# Fitting a minibinder to the helices and strands of a STAS/SEC14 domain

The surface covered by this 84-residue minibinder belongs to a STAS/SEC14 domain-containing protein from Cytophagales. Hydrophobic side chains from the target's helices and strands form its middle, with polar and charged residues around them. The starting binder laid its first helix against this patch, supported by its loops and other helices.

Target sequence: MTETIYSNELITQTGNPYFTIEAKEGENFIRATWTGFINVERAKKGILEEIAAIQKTGITNLLVDNRKQTGPFPKEIDQWVTEEITPKLEALGGAKFAQILSSNVFTEVSAKNMANNEDVNDQQAISMANFANEEDALKWLIG

Starting binder sequence: DDDSPFHSPQLLLHVMSVARRRAGRLRAALAAGDRRRVRRILRRVRRRVRRQLGGPVPDATLRHYARVVRRHSLRRARREAAAA

Predicted complex (target, then binder):
């Protein structure tokens, strides 16, 4: 029986979820889901929730589902991510992100890139890889 | 390139981690104005990250990385000058 050991939800002013995060006992990964348009404030709040989840659970494998996200993350957060989030993650011992993107995104890139994910060097503190489906993402993330 | 769906906070974090060992070399090349060496270092980082990803490495991501390294070097130099 799998119990939820961490759960949070961030909502818009109209009550629509734009970020959800959960971890379950024994699964060895955190599930984060982004939905809709993600502005700077929403991006920062959601990323900080990912940090909080890692801190609370000790789990550093993140399955990040972006399939329902509308458009990219705003590039205006890039400096903040680099300066504020990188050191927080490094202090926590790193993190591994398996990102699930919609198949429409992969249609815009070469098909060979979709087929050639390589294992990340385990000595690398922070790593990510892109996938078109959850099964492949989980296989890479937790084996 | 700037609007790539592959340019993401997770990719920035990944690139920073992959390129950590090369940050000193990149910093030195930037300080020397050695554009050829800067391009060579960034090409190697791009090549390594692309093999690890399931997608392209946007030029905007690598330019941001170089900018961060340069800015960090300037802040460090100012702190050392002020402490002297």
């Amino acid at each position: 029986m799998t119990e939820t050991i961490y759960s949070n939800e961030l909502i818009t002013q109209t009550g629509n979820p734009y970020f959800t995060i959960e971890a379950k006992e024994g699964e060895n990964f955190i599930r984060a889901t982004w939905t809709g348009f993600i502005n700077v404030e929403r991006a920062k709040k959601g990323i900080l929730e990912e940090i909080a989840a890692i801190q609370k659970t000790g789990i550093t494998n993140l399955l990040v589902d972006n399939r329902k996200q509308t458009g990219p993350f705003p590039k205006e957060i890039d400096q903040w991510v680099t300066e504020e989030i990188t050191p927080k993650l490094e202090a926590l011992g790193g993190a591994k992100f398996a990102q699930i993107l919609s198949s429409n995104v992969f249609t815009e890139v070469s098909a060979k890139n979709m087929a050639n994910n390589e294992d990340v060097n385990d000595q690398q503190a922070i790593s990510m890889a892109n996938f078109a489906n959850e099964e492949d993402a989980l296989k890479w993330l937790i084996g | 390139d700037d609007d790539s769906p592959f340019h993401s906070p997770q990719l920035l974090l990944h690139v920073m981690s992959v390129a950590r060992r090369r940050a000193g070399r990149l910093r030195a090349a930037l300080a020397a104005g050695d554009r050829r060496r800067v391009r060579r270092i960034l090409r190697r980082v791009r090549r390594r990250v692309r093999r690890q990803l399931g997608g392209p490495v946007p030029d905007a991501t690598l330019r941001h990385y170089a900018r961060v390294v340069r800015r960090h070097s300037l802040r460090r130099a100012r702190r050392e000058a002020a402490a002297a």

Both the structures and the binding changes came from computer prediction, not from lab measurements. Each variant was made from, and compared with, the working design, meaning the best one up to that point.

## The first helix and the loop before it

L13P was predicted to destabilize the complex severely. In the binder's first helix, L13 had nestled among target residues V81, I85, T86, L89, F97 and I126. With proline there, the binder could not be placed reliably. Proline is shorter than leucine and lacks the backbone NH that a helix uses for hydrogen bonding, so both packing and helix shape may have suffered.

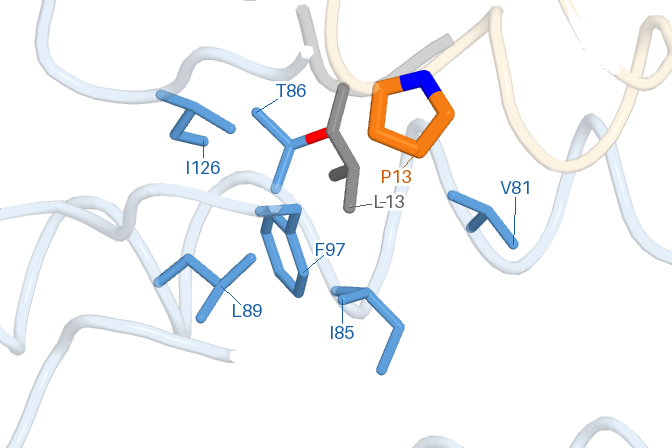
L13P, laid onto the earlier design's pose, with the old side chain gray, the new one orange and target residues V81, I85, T86, L89, F97 and I126 blue. Each close-up shows one of several predicted models, with close polar atoms joined by dashes; the text follows the consensus of the predictions, so the two can differ.

With H7Y/R71L, predicted binding was greatly reduced. Binder H7, in the opening loop, had touched target K75 and hydrogen-bonded to target D78, while binder R71, in the third helix, had hydrogen-bonded to target Q79. The variant gave no dependable binding arrangement. Losing polar contacts is a plausible cause, but neither change can be singled out.

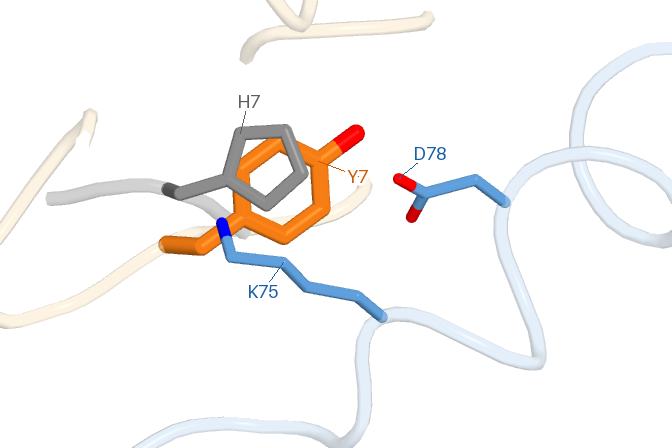
H7Y beside target residues K75 and D78.

L13Q was expected to reduce affinity sharply, and the binder's position again became uncertain. Glutamine is comfortable in helices, so backbone strain is an unlikely explanation. More probably, its polar amide was a poor match for the largely hydrophobic pocket that leucine had filled.

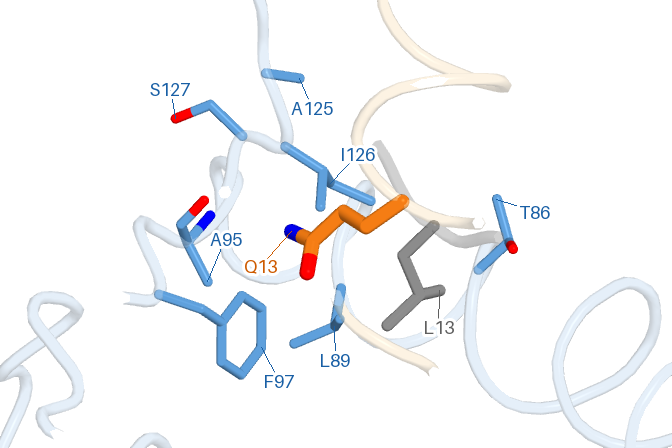
L13Q, laid onto the earlier design's pose, among target residues including T86, L89, F97 and I126.

F6Y was predicted to stabilize the complex greatly, and this variant became the working design. In the binder's opening loop, phenylalanine had rested against target L101, V105, F106, V109 and N130. Tyrosine kept only L101 and N130, and its added hydroxyl showed no hydrogen bond to the target. Elsewhere, binder H64 switched its hydrogen bond from the backbone of target D78 to the side chain, and binder V68 gained contact with that aspartate. These shifts do not clearly explain so large a gain.

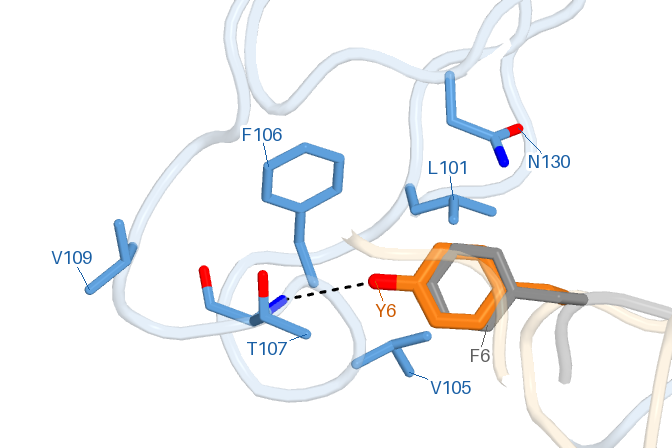
F6Y with target residues L101, V105, F106, T107, V109 and N130.

Predicted binding was much reduced by S17M, in the first helix. The binder's serine had hydrogen-bonded to the backbone of target A125 and I126. Methionine still touched I126 but lost those bonds, and binder L13 lost contact with target I85 and F97. A small hydroxyl-bearing side chain seems to suit this close approach to the target's backbone.

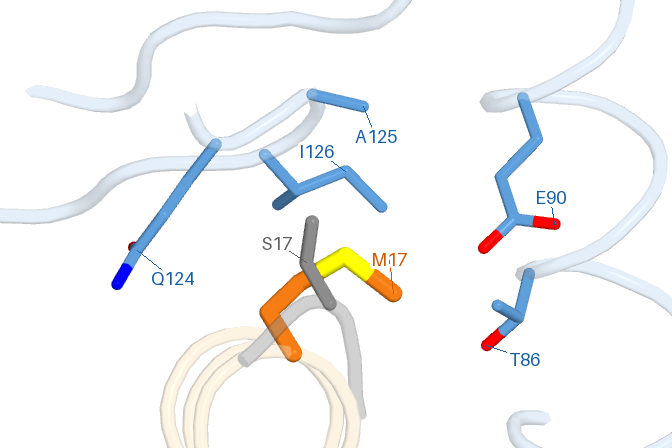
S17M near target residues T86, E90, Q124, A125 and I126.

L13K/R75S was expected to reduce affinity heavily, and no trustworthy placement emerged. Lysine put a charge where binder L13 had occupied the hydrophobic pocket. Serine replaced a third-helix arginine that had touched target Q79 and formed a salt bridge with target E83. The earlier results at position 13 make lysine a likely contributor, though both changes may have mattered.

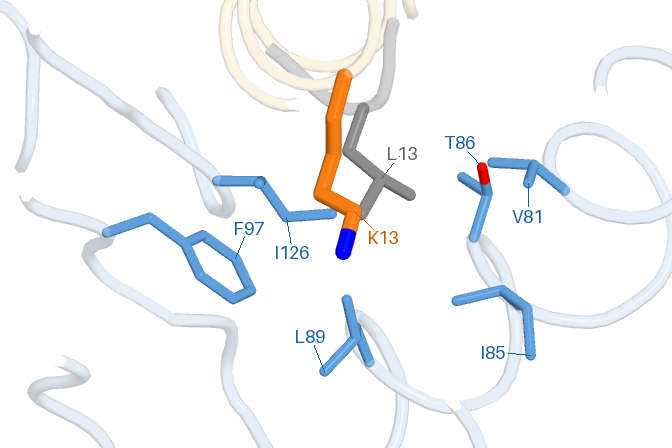
L13K, laid onto the earlier design's pose, with target residues V81, I85, T86, L89, F97 and I126.

## The second helix and the loop after it

V57F was predicted to destabilize the complex. Neither valine nor phenylalanine at this binder loop position made lasting contact with the target. Elsewhere, binder Y6 parted from target L101 and binder R75 stopped leaning against target Q79, so the bulky ring may have acted indirectly.

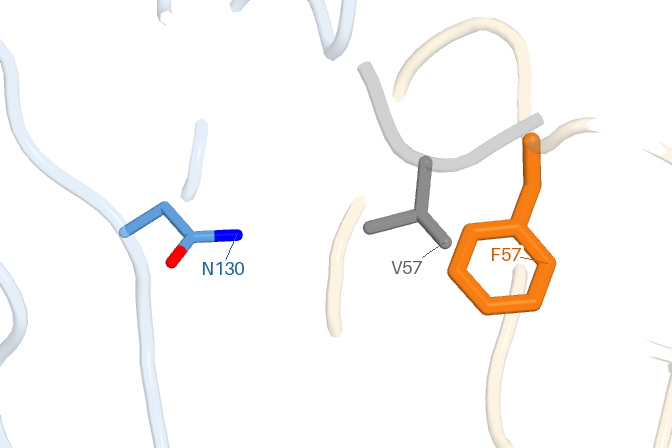
V57F and target residue N130.

For R48H, in the second helix, predicted binding was strongly reduced. Arginine had only grazed target E118, and histidine found no regular partner, so direct contacts explain little. One possibility is that arginine's positive charge attracted the target's acidic loop from a distance, which a mostly neutral histidine would do poorly.

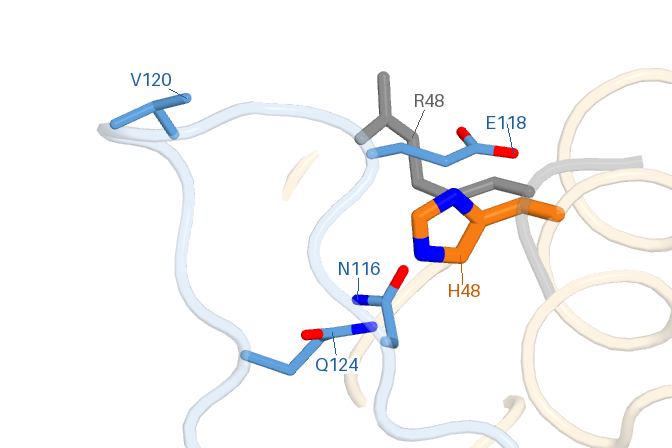
R48H with target residues N116, E118, V120 and Q124.

## Where the binder meets the target's strands

S8L was predicted to destabilize the complex badly. Binder S8, just ahead of the first helix, had hydrogen-bonded to target Q99, and with leucine the binding arrangement was uncertain. Leucine's side chain cannot make that bond. Serine also often caps the start of a helix, another role that may have been lost.

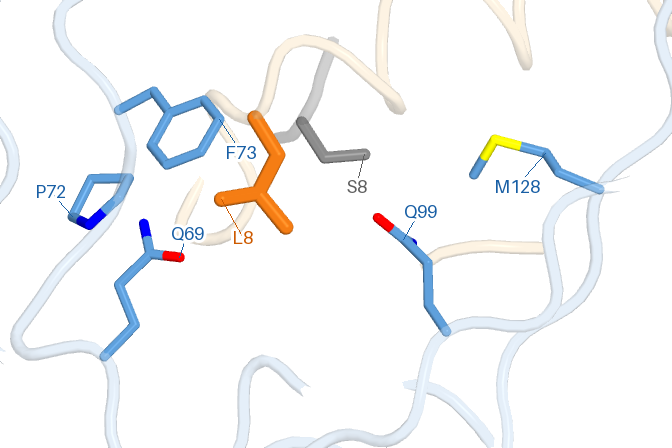
S8L among target residues Q69, P72, F73, Q99 and M128.

H14F/R21P, both in the first helix, was expected to reduce affinity substantially. Binder H14 had hydrogen-bonded to target Q124 and the backbone of target M128. Phenylalanine lay against target I126, S127 and M128 without those bonds. Binder R21 had lacked a persistent partner, and proline only brushed target N121. Lost hydrogen bonds, a disturbed helix or both could be responsible.

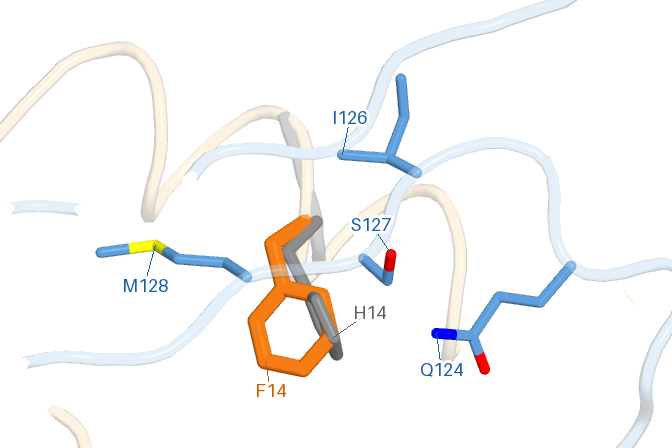
H14F beside target residues Q124, I126, S127 and M128.

With L11F, predicted binding was greatly reduced. The binder's leucine had sat against target M128, which phenylalanine hardly contacted. Binder Y6, L12 and V68 also lost contact with target L101, T82 and D78, respectively. The larger, rigid ring may have fitted poorly and shifted the binder.

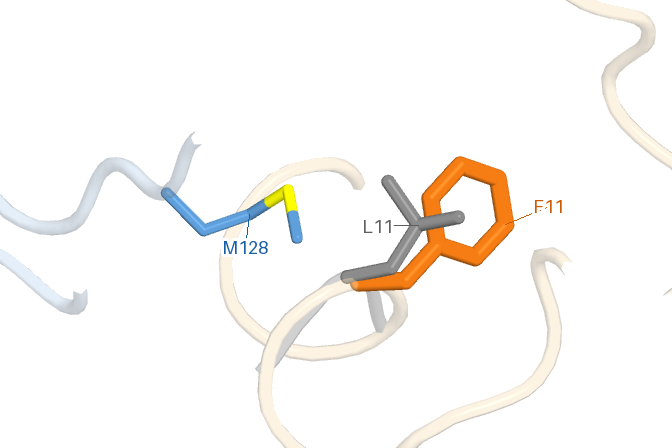
L11F and target residue M128.

Q10Y was expected to enhance affinity, and it joined F6Y in the working design. From the binder's first helix, glutamine had touched target F97 and M128. Tyrosine kept these, reached target E50, V64 and F73, and hydrogen-bonded to target W34 and E50. It appears to suit a mixed pocket, offering a ring to the hydrophobic walls and a hydroxyl to the polar groups.

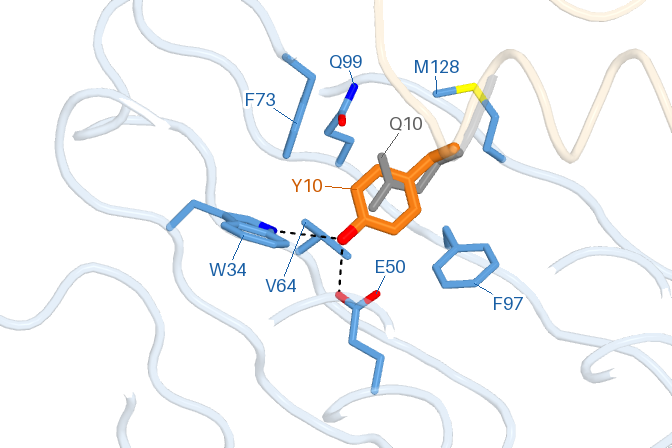
Q10Y among target residues W34, E50, V64, F73, F97, Q99 and M128.

## The central patch and its flanking loops

Y6Q/L12R was predicted to destabilize the complex strongly. Binder Y6 had by now been touching target L101, V109 and N130, whereas glutamine kept only V109 and hydrogen-bonded to target N113. Binder L12 had lain against target D78, V81 and T82. Arginine stayed there, forming a salt bridge with D78 and a hydrogen bond with T82, but the bond from binder S8 to target Q99 disappeared. The new polar contacts apparently did not repay what was lost, though the two changes cannot be separated.

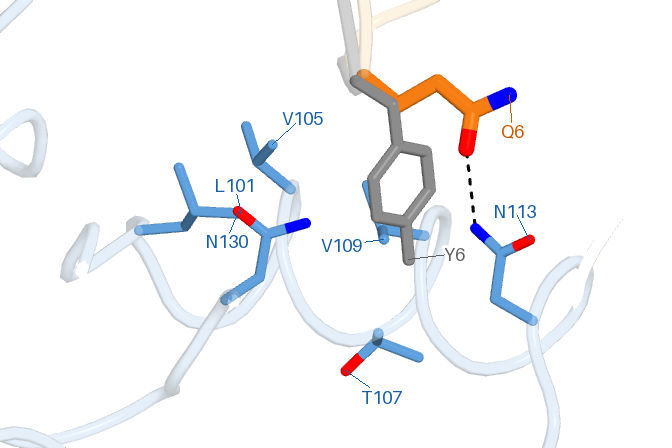
Y6Q with target residues L101, V105, T107, V109, N113 and N130.

Predicted binding was sharply reduced by R48F. Arginine had made only glancing contact with target D119, and phenylalanine made none that lasted. A salt bridge between binder D2 and target K75 also vanished. As with histidine, removing a positive charge near the acidic loop may have mattered more than the sparse contacts suggest.

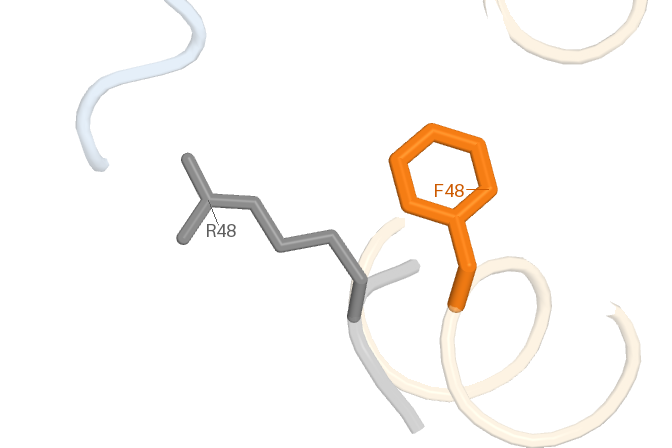
R48F, with the old binder laid onto the new pose and no target residue near enough to draw.

With L11I/P56R, predicted binding was improved, and both changes entered the working design. Isoleucine preserved leucine's contact with target M128. In the loop after the binder's second helix, proline had just skimmed target V109, while arginine lay against target F106 and M114 and hydrogen-bonded through its own backbone to target N130. Binder H7 also gained a backbone hydrogen bond with target F73. Arginine's longer reach and freer backbone may have helped, but neither change was tried alone.

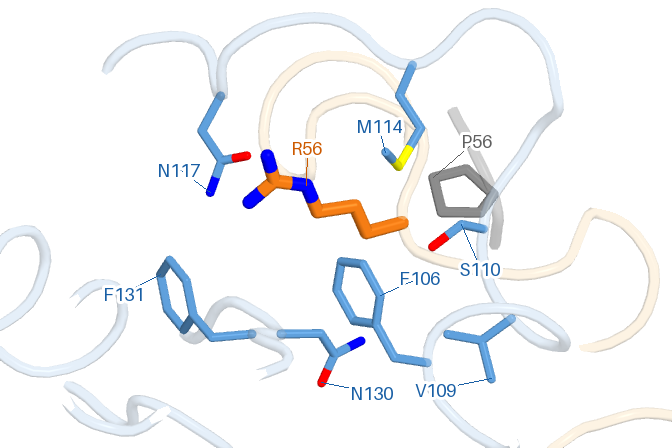
P56R, with the old binder laid onto the new pose, near target residues including F106, V109, M114 and N130.

V57L was expected to reduce affinity greatly. In the working design, binder V57 now shared a backbone hydrogen bond with target V109, a residue that leucine scarcely touched. Backbone bonds from binder R51 and Q52 to target E118, and from binder G54 to target A115, were lost too. Together with V57F, this suggests that compact, beta-branched valine supported the loop's shape better than larger side chains.

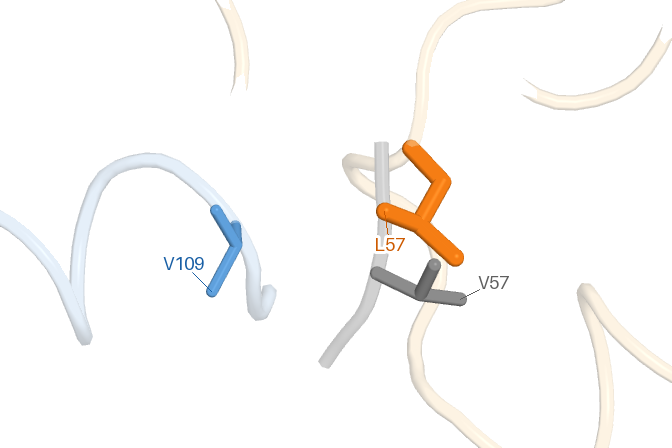
V57L beside target residue V109.

## The whole interface

The best design overall carried F6Y/Q10Y/L11I/P56R. Its predicted binding was greatly improved over the start, and its interface was modelled with confidence.

Final binder sequence: DDDSPYHSPYILLHVMSVARRRAGRLRAALAAGDRRRVRRILRRVRRRVRRQLGGRVPDATLRHYARVVRRHSLRRARREAAAA

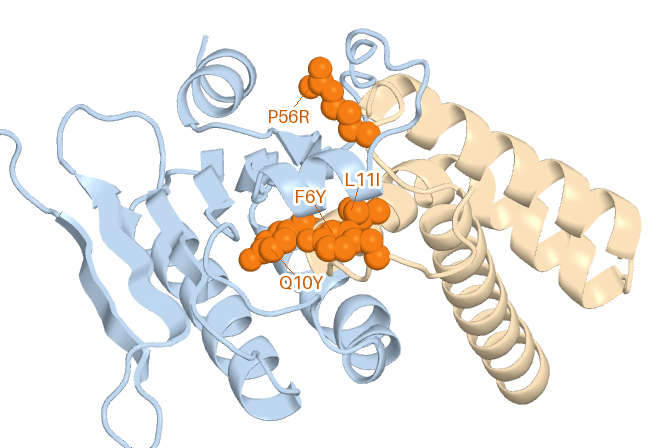
The whole final complex, with the target pale blue, the binder pale orange and the side chains that differ from the start as orange spheres.

The predictions favor a binder anchored by its first helix. Binder position 13 needs leucine's hydrophobic fit among target V81, L89, F97 and I126, and position 10 benefits from a tyrosine reaching target W34 and E50. Around these, they favor tyrosine over phenylalanine at binder position 6, small hydrogen-bonding serines at 8 and 17, arginine at 48 near the acidic loop, and valine at 57. Isoleucine at 11 and arginine at 56 are supported as a pair, and the case for keeping binder H7, L12 and H14 rests on combined changes.

The predictions argue against proline or polar side chains at binder position 13, bulky hydrophobic replacements for those serines, phenylalanine at 11, larger side chains at 57, and loss of the positive charge at 48.